Minibinder design against BamE

The target is BamE from Burkholderiales, a subunit of the machine that assembles beta-barrel proteins in the bacterial outer membrane. The site is a short, hydrophobic loop together with the neighbouring beta strands.

Target sequence: MSPIHSMKRDRWLNAHYASIAVAMLVAGCATPASIPPGASQNEVQARLGAPREVYHLPDDTTRWLYPTQPAGEYTWAADIDSHGRVVSIKQVLTIEEFGRARIGQWTTQDVLVHFGRPVETAYFPLMRRHVWSYRFLQDGVWYSMMHFYFDPDGVLRLTQAGPDPEQEQN

Starting binder, 71 residues: MITIELIKTNKELRELNQKIEYYLEKLKDTEDKEFKSIYKEYKIFLQIDFTEEEAREFLKKFLKFLEEKAK

A model of the two together, with the target as the first chain:
């Protein structure tokens, strides 16, 4: 057998194994977003662990939250239907998701269900506003805080992004 | 209507805010921590939607606070 014949055979086998390995690595590790719709809730728990927070949505969907707060800027939401199957998994601490908040309509409960517990809370007594703050990466680069301002009835009146003060002290 | 625009269009609120600005200038070099905290709240208040009555209540309370600090 010539060296060319042996090398060609080995190269085909190596390429075959490399393709399988790459496909399995992509399927088996990566971000929470790699879990596809229709996966079982048991797969979510096996890969991500027990959720840190659990909320029940109006359509019998259960939201499992995996926050990286207070140190991190991500919170992953896995929405699980009544049959225990993933509807979606997505990062919820983004300008797009914060923009879904409806000024004058959302309450503290709506913000809690959508984004989880805030990293910081405050109360401003003269304006009578409770403020919930969330750490996030604005435009994927800028360490930022999103602030939700609630009136005394718990209704959302303002959202405002600003710099993360921990990073400005850096 | 955000408060800063409400102040521009309402004479009573504008006059209250002018008095507030006078005391803010008098107190600009203070190291009083309570003042600094309440001043931060005032800056945020200017950007939030309030009714005329809510804005009036805030400005009156803040002016009273500033008058006490300026004594």
């Amino acid at each position: 057998m010539s060296p060319i014949h042996s090398m060609k055979r080995d190269r085909w086998l190596n390429a075959h194994y490399a393709s399988i390995a790459v496909a399995m690595l992509v399927a088996g590790c990566a971000t929470p977003a790699s879990i596809p719709p229709g996966a079982s809730q048991n797969e979510v728990q096996a890969r991500l662990g027990a959720p840190r927070e659990v909320y029940h949505l109006p359509d019998d969907t259960t939201r499992w939250l995996y926050p990286t707060q207070p140190a991190g800027e991500y919170t992953w939401a896995a929405d699980i239907d009544s049959h225990g199957r993933v509807v979606s998994i997505k990062q919820v601490l983004t300008i797009e998701e914060f923009g879904r908040a409806r000024i004058g309509q959302w309450t503290t409960q709506d913000v809690l269900v959508h984004f989880g517990r805030p990293v910081e809370t405050a109360y401003f007594p003269l304006m009578r506003r409770h403020v919930w703050s969330y750490r996030f990466l604005q435009d994927g680069v800028w360490y930022s805080m999103m602030h939700f301002y609630f009136d005394p009835d718990g209704v959302l009146r303002l959202t405002q992004a600003g710099p993360d003060p921990e990073q400005e002290q850096n | 209507m955000i408060t800063i625009e409400l102040i521009k269009t309402n004479k009573e609120l504008r006059e209250l805010n002018q008095k507030i600005e006078y005391y803010l200038e008098k107190l600009k070099d203070t190291e009083d921590k309570e003042f600094k905290s309440i001043y931060k709240e005032y800056k945020i208040f200017l950007q939030i939607d309030f009714t005329e009555e809510e804005a009036r209540e805030f400005l009156k309370k803040f002016l009273k606070f500033l008058e006490e600090k300026a004594k």

The target loop consists of P125, L126 and M127, and the strands around it present F124, R128, R129, Y149, R157, L158 and Q160. The starting binder meets this surface with helix 3 (I38, E41, I44, Q47), a connecting loop (I48, F50) and helix 4 (F58, K61, F62). Every residue numbered above 71 belongs to the target, and all the others named here belong to the binder.

All structures and binding outcomes here are computed predictions, and none has been measured. Each round mutates the working design, meaning the best one so far, and is judged against it.

Round 1. The mutations are E41->D/F50->I. Binder E41 lies against target F124, L126 and M127 and hydrogen bonds to the backbone of L126 and M127, while F50 rests on M127 and R129. In this binder, the pair is predicted to reduce binding sharply. The variant has no reliable placement on the target and is dropped. Aspartate keeps the charge but is one carbon shorter, so it may fail to reach the loop backbone, though its effect cannot be separated from that of F50->I.

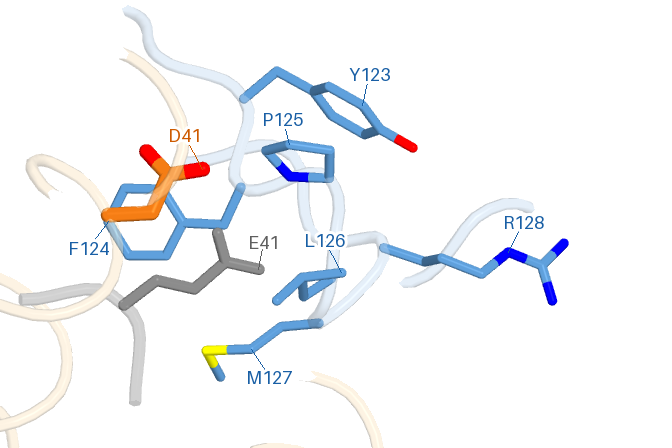
E41->D beside target Y123 through R128, with the old side chain in gray, the new one in orange and target residues in blue. Here and below, any dashes link polar atoms that lie close in one sampled model; the discussion ignores those that don't recur across predictions.

Round 2. K61->R changes a helix 4 lysine that touches target L126. If this mutation were made, binding would probably be improved. R61 keeps the L126 contact, adds a hydrogen bond to that residue's backbone and lies against target R128. The guanidinium group, a flat and versatile hydrogen bond donor, seems to gain enough to offset the nearby like charge. Elsewhere, binder Q47 loses its hydrogen bond to Q160, and I48 leaves Y149. The working design now carries R61.

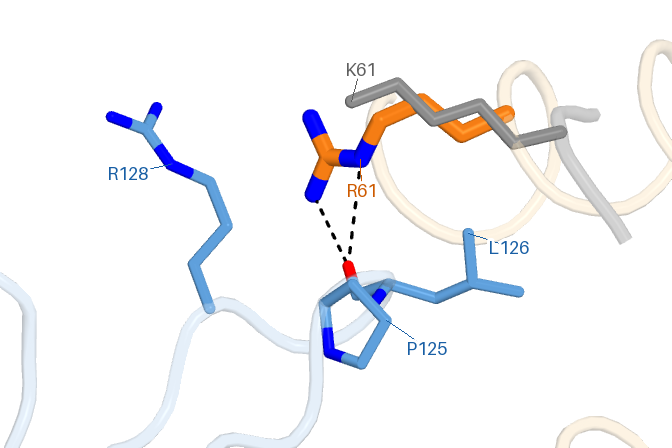
K61->R with target P125, L126 and R128.

Round 3. E41->F puts an aromatic ring in place of the helix 3 glutamate, which touches target F124 through M127 and hydrogen bonds to the loop backbone. Adding it to the binder should make binding much weaker. No dependable complex emerges, and E41 stays. Although the surrounding side chains are hydrophobic, the loop backbone probably needs a hydrogen bond acceptor, which phenylalanine does not supply.

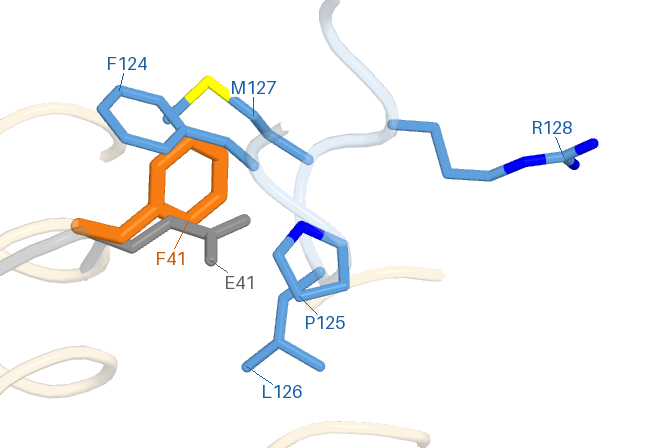
E41->F laid onto the earlier design's pose, with target F124 through R128.

Round 4. I38->W enlarges a helix 3 residue that leans on target L126. For this variant, the predicted strength of binding shrinks. W38 reaches P125 as well as L126, so the contacts alone do not explain the decline. The rigid indole may simply fit less comfortably against the loop than isoleucine does. I38 is retained.

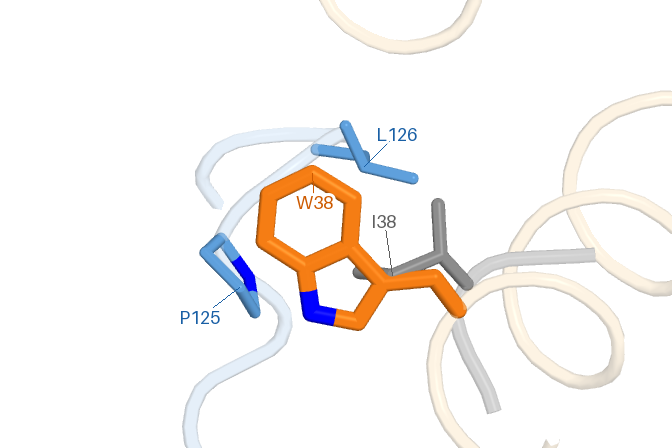
I38->W next to target P125 and L126.

Round 5. E41->W/F50->W replaces both the glutamate bonded to the target loop and the phenylalanine resting on M127 and R129. In this binder, the double mutation reduces modelled binding. The binder shifts, with W41 meeting target A122, Y123 and F124, and W50 settling against F124, M127, Y149 and L158. Binder I38 and I48 pick up contacts, but I44 comes away from F124 and M127. The new hydrophobic packing apparently does not repay the loss of the original arrangement and its backbone hydrogen bonds. Neither mutation is kept.

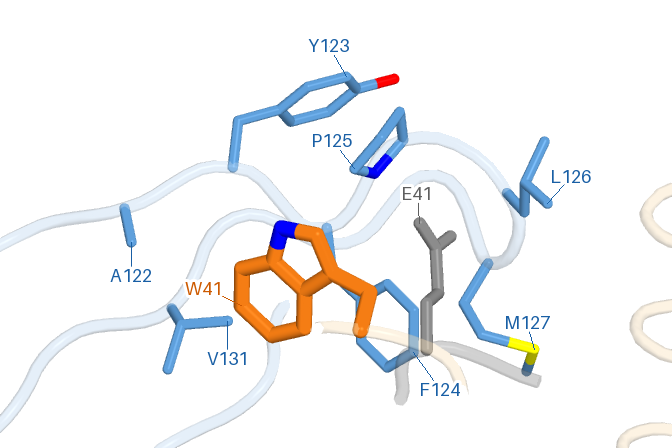
E41->W with target A122 through M127 and V131.

Round 6. I44->M alters a helix 3 residue seated on target F124 and M127. If it were made, binding would probably be compromised. M44 touches the same residues, and binder I48 regains Y149, so no lost contact accounts for the result. One possibility is that flexible methionine costs more to hold in place than a beta-branched side chain. The working design keeps I44.

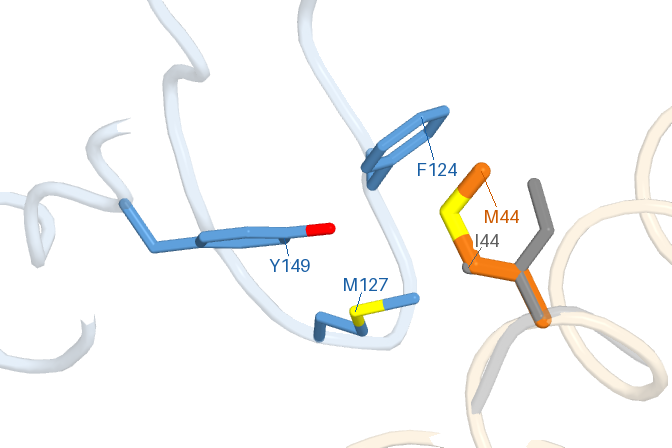
I44->M with target F124, M127 and Y149, the old binder laid onto the new pose.

Round 7. R61->Y exchanges the arginine that touches target L126 and R128 and hydrogen bonds to the L126 backbone. Adding this mutation should make binding far weaker. The prediction cannot place the variant with confidence, and it is set aside. Tyrosine can donate a hydrogen bond, but its stiff ring probably cannot follow the path that arginine or lysine takes beside the loop.

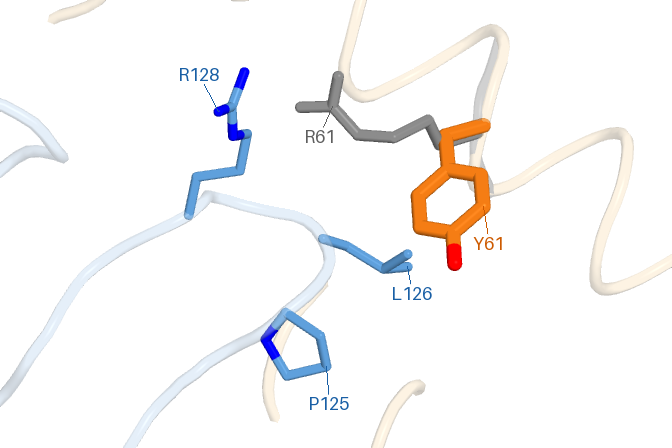
R61->Y laid onto the earlier design's pose, near target P125, L126 and R128.

Round 8. F50->S puts a small polar residue in the binder's loop, where phenylalanine contacts target M127 and R129. For this variant, the computed strength of binding grows. S50 makes no lasting contact with the target, but binder I38 now reaches P125, F45 reaches M127 and I48 reaches Y149, while R61 loses its packing against L126. Removing the ring may let the rest of the interface settle more closely, or serine may better suit the shape of the binder's loop. S50 enters the working design.

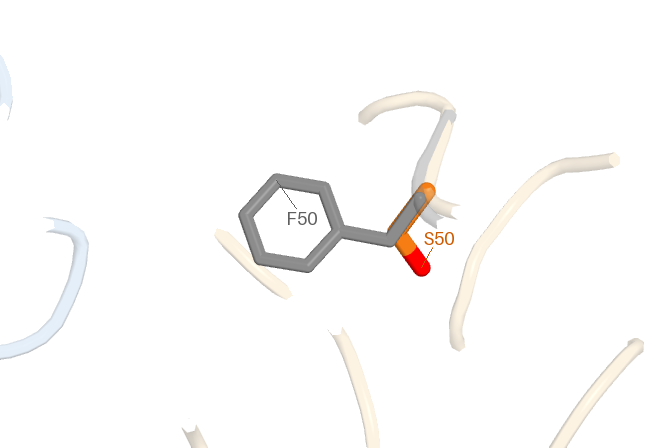
F50->S, the old binder laid onto the new pose, with no target residue near enough to draw.

Round 9. E67->K reverses the charge of a helix 4 residue that has no stable contact with the target. In this binder, the mutation is not expected to alter binding appreciably. K67 also stays clear of the target, which probably explains the indifference, and the only contact gained is R61 packing against L126 again. The working design is unchanged.

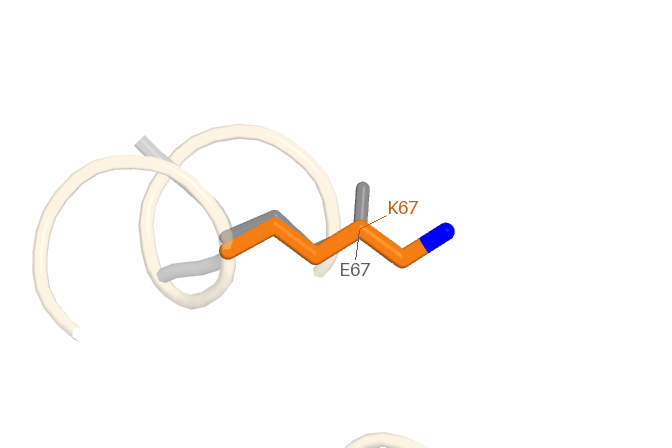
E67->K, with no target residue close enough to be shown.

Round 10. F58->L trims a helix 4 side chain that covers target L126 and M127. If this mutation were made, binding would probably be severely compromised. L58 touches only M127. Binder F65 gains contact with L126, but I38 loses P125 and I48 loses M127. A broad aromatic ring seems necessary to span this part of the loop and support the packing around it, so F58 stays.

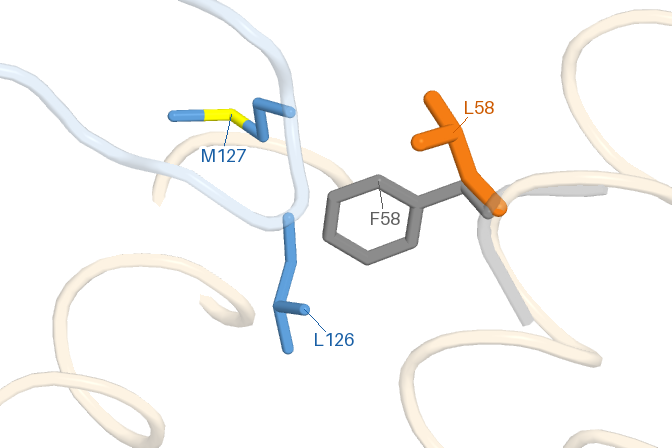
F58->L with target L126 and M127, the old binder laid onto the new pose.

Round 11. I44->V shortens the residue lying on target F124 and M127 by one carbon. Adding it to the binder should leave binding about the same. V44 keeps those contacts. Taken with the methionine result, this suggests that a compact, beta-branched shape matters more here than exact size. With no clear gain, the mutation is not carried forward.

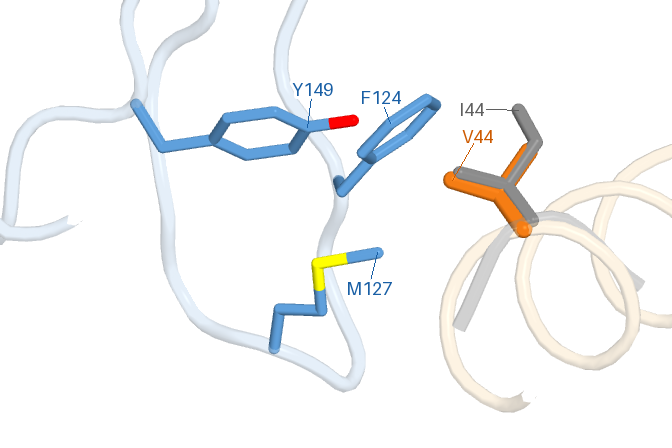
I44->V with target F124, M127 and Y149.

Round 12. E41->G/I44->V removes the side chain that hydrogen bonds to the target loop and shortens its neighbour on F124 and M127. For this variant, the predicted strength of binding shrinks greatly. No trustworthy bound arrangement is found, and the pair is discarded. Since I44->V alone is about neutral, glycine is the likely cause: it gives up the glutamate's packing and hydrogen bonds and may also loosen helix 3.

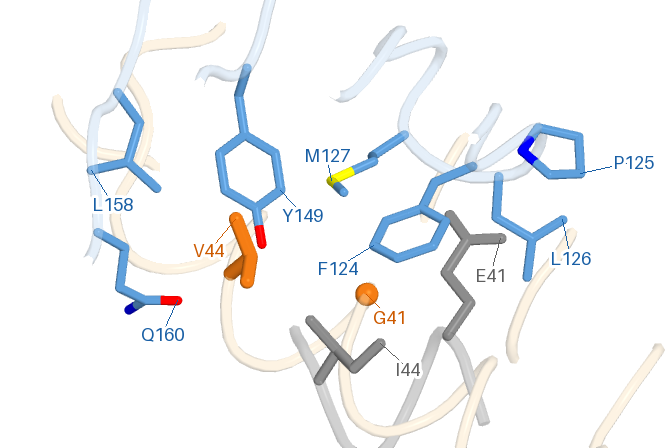
E41->G/I44->V with target F124 through M127, Y149, L158 and Q160.

Round 13. The mutations are I48->L/F58->Y. In the working design, I48 touches target M127, Y149, L158 and Q160, and F58 covers L126 and M127. In this binder, the pair is predicted to boost binding. Both new side chains keep the partners of the old ones, while binder E54 gains a salt bridge to target R157 and E41 loses contact with P125. Leucine's different branching or tyrosine's hydroxyl may adjust how helix 4 sits, but neither mutation is tested alone. Both join the working design.

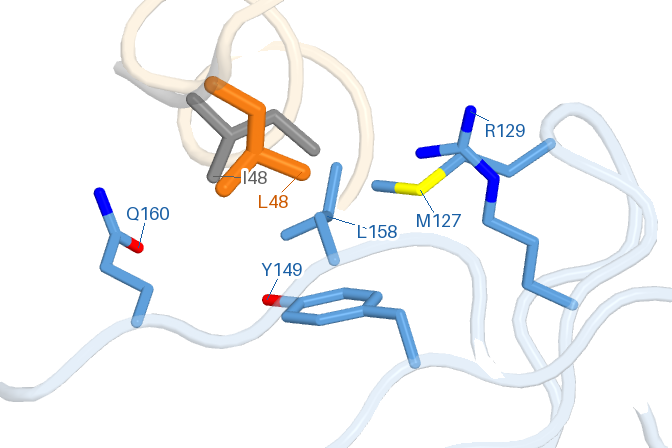
I48->L with target M127, R129, Y149, L158 and Q160.

Round 14. I38->A/E54->A cuts back the isoleucine on target P125 and L126 and the helix 4 glutamate that forms salt bridges with R129 and R157. If both were made, binding would probably be badly compromised. A38 only grazes L126, and A54 has no persistent partner. Binder L48 also loses Y149 and Q160, although I44 gains Y149. Lost hydrophobic cover and lost charge pairing could each contribute, in unknown shares. The variant is dropped.

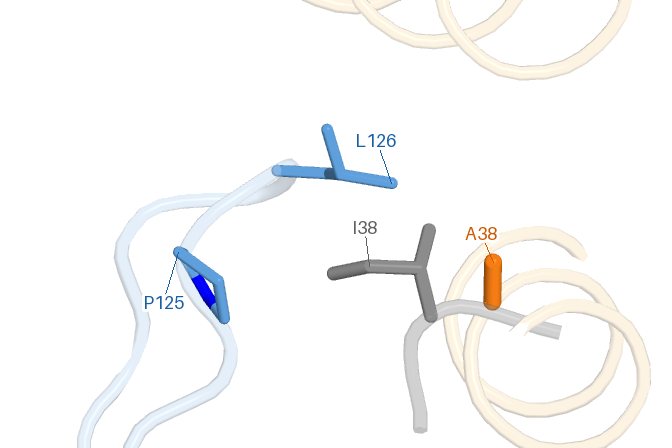
I38->A beside target P125 and L126.

Round 15. E54->Q/R61->F neutralizes the glutamate paired with target R129 and R157 and replaces the arginine that lies along R128 and bonds to the L126 backbone. Adding these mutations should make binding much weaker. The modelled complex is too uncertain to read contacts from, and neither is kept. Glutamine cannot form salt bridges, and phenylalanine cannot donate the hydrogen bond. Round 7 suggests that a ring at position 61 could be enough to cause the drop, so this says little about E54 itself.

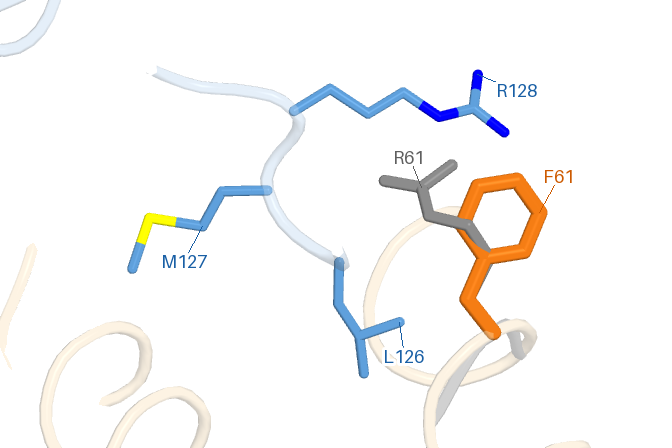
R61->F laid onto the earlier design's pose, with target L126, M127 and R128.

Round 16. E41->F is tried again, now alongside L48, S50 and Y58. The glutamate still touches target F124, L126 and M127 and bonds to the loop backbone. For this variant, the expected strength of binding falls steeply. As in round 3, the binder finds no convincing position, which suggests that the changes made since cannot stand in for the glutamate's hydrogen bonds. E41 remains.

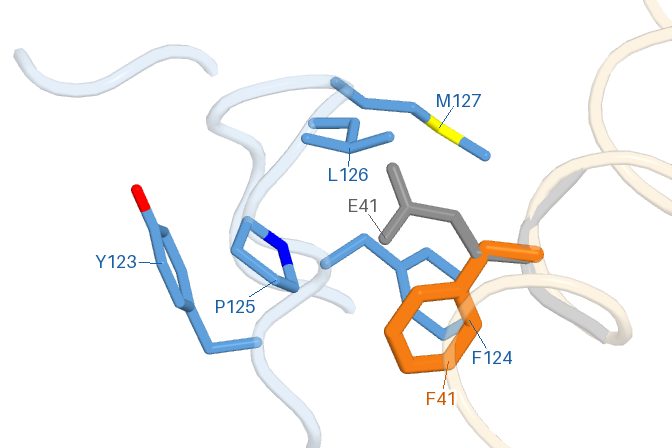
E41->F laid onto the earlier design's pose, with target Y123 through M127.

Round 17. E41->R puts a long, positive side chain in place of the same glutamate at the backbone of target L126 and M127. In this binder, the mutation is predicted to reduce binding greatly. It yields no reliable complex and is not adopted. Arginine donates hydrogen bonds where glutamate accepts them, and its charge may also be unwelcome at a site already rich in arginine.

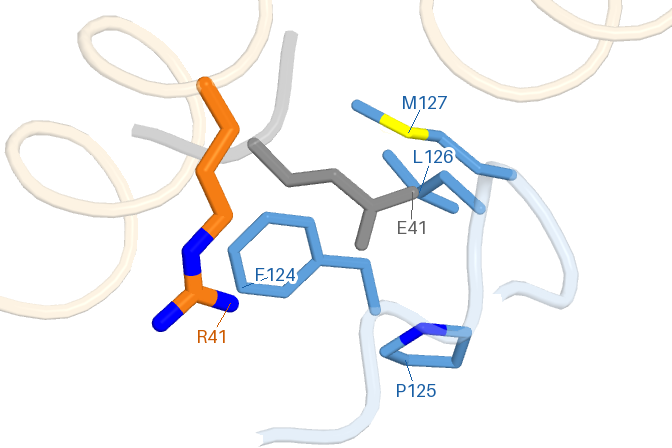
E41->R with target F124, P125, L126 and M127.

The best design overall is the one from round 13. It carries I48->L/F50->S/F58->Y/K61->R, has a confidently modelled interface and is predicted to bind far better than the starting binder.

Final sequence: MITIELIKTNKELRELNQKIEYYLEKLKDTEDKEFKSIYKEYKIFLQLDSTEEEAREYLKRFLKFLEEKAK

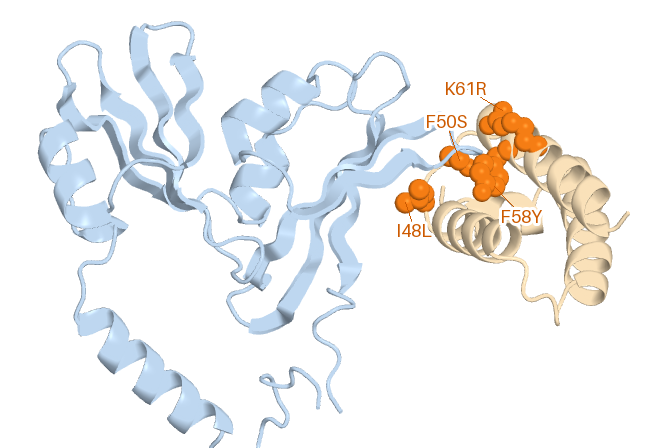
The whole final complex, with the target in pale blue, the binder in pale orange and side chains that differ from the start as orange spheres.

Against this target, the predictions favor a binder that surrounds the side chains of L126 and M127 with hydrophobic groups while hydrogen bonding to their backbone. Binder positions 41 and 61 supply those bonds. Glutamate is preferred at 41, where every variant carrying a replacement fares worse. Arginine is preferred to lysine at 61, even beside target R128.

For the packing, the predictions favor an aromatic ring at binder position 58, isoleucine at 38, isoleucine or valine at 44, and a branched aliphatic residue at 48 facing target M127, Y149, L158 and Q160. Leucine at 48 and tyrosine at 58 are supported only as a pair. Binder F45 and F62 complete the cover of the loop, and E54 complements target R129 and R157, though none of the three is tested on its own. Position 50 does better with a small serine than with phenylalanine.

The changes to avoid, by the same predictions, are replacing E41, putting an aromatic ring at 61, shrinking 58 to leucine, and using tryptophan at 38 or methionine at 44. A larger side chain that touches more of this site does not necessarily improve predicted binding.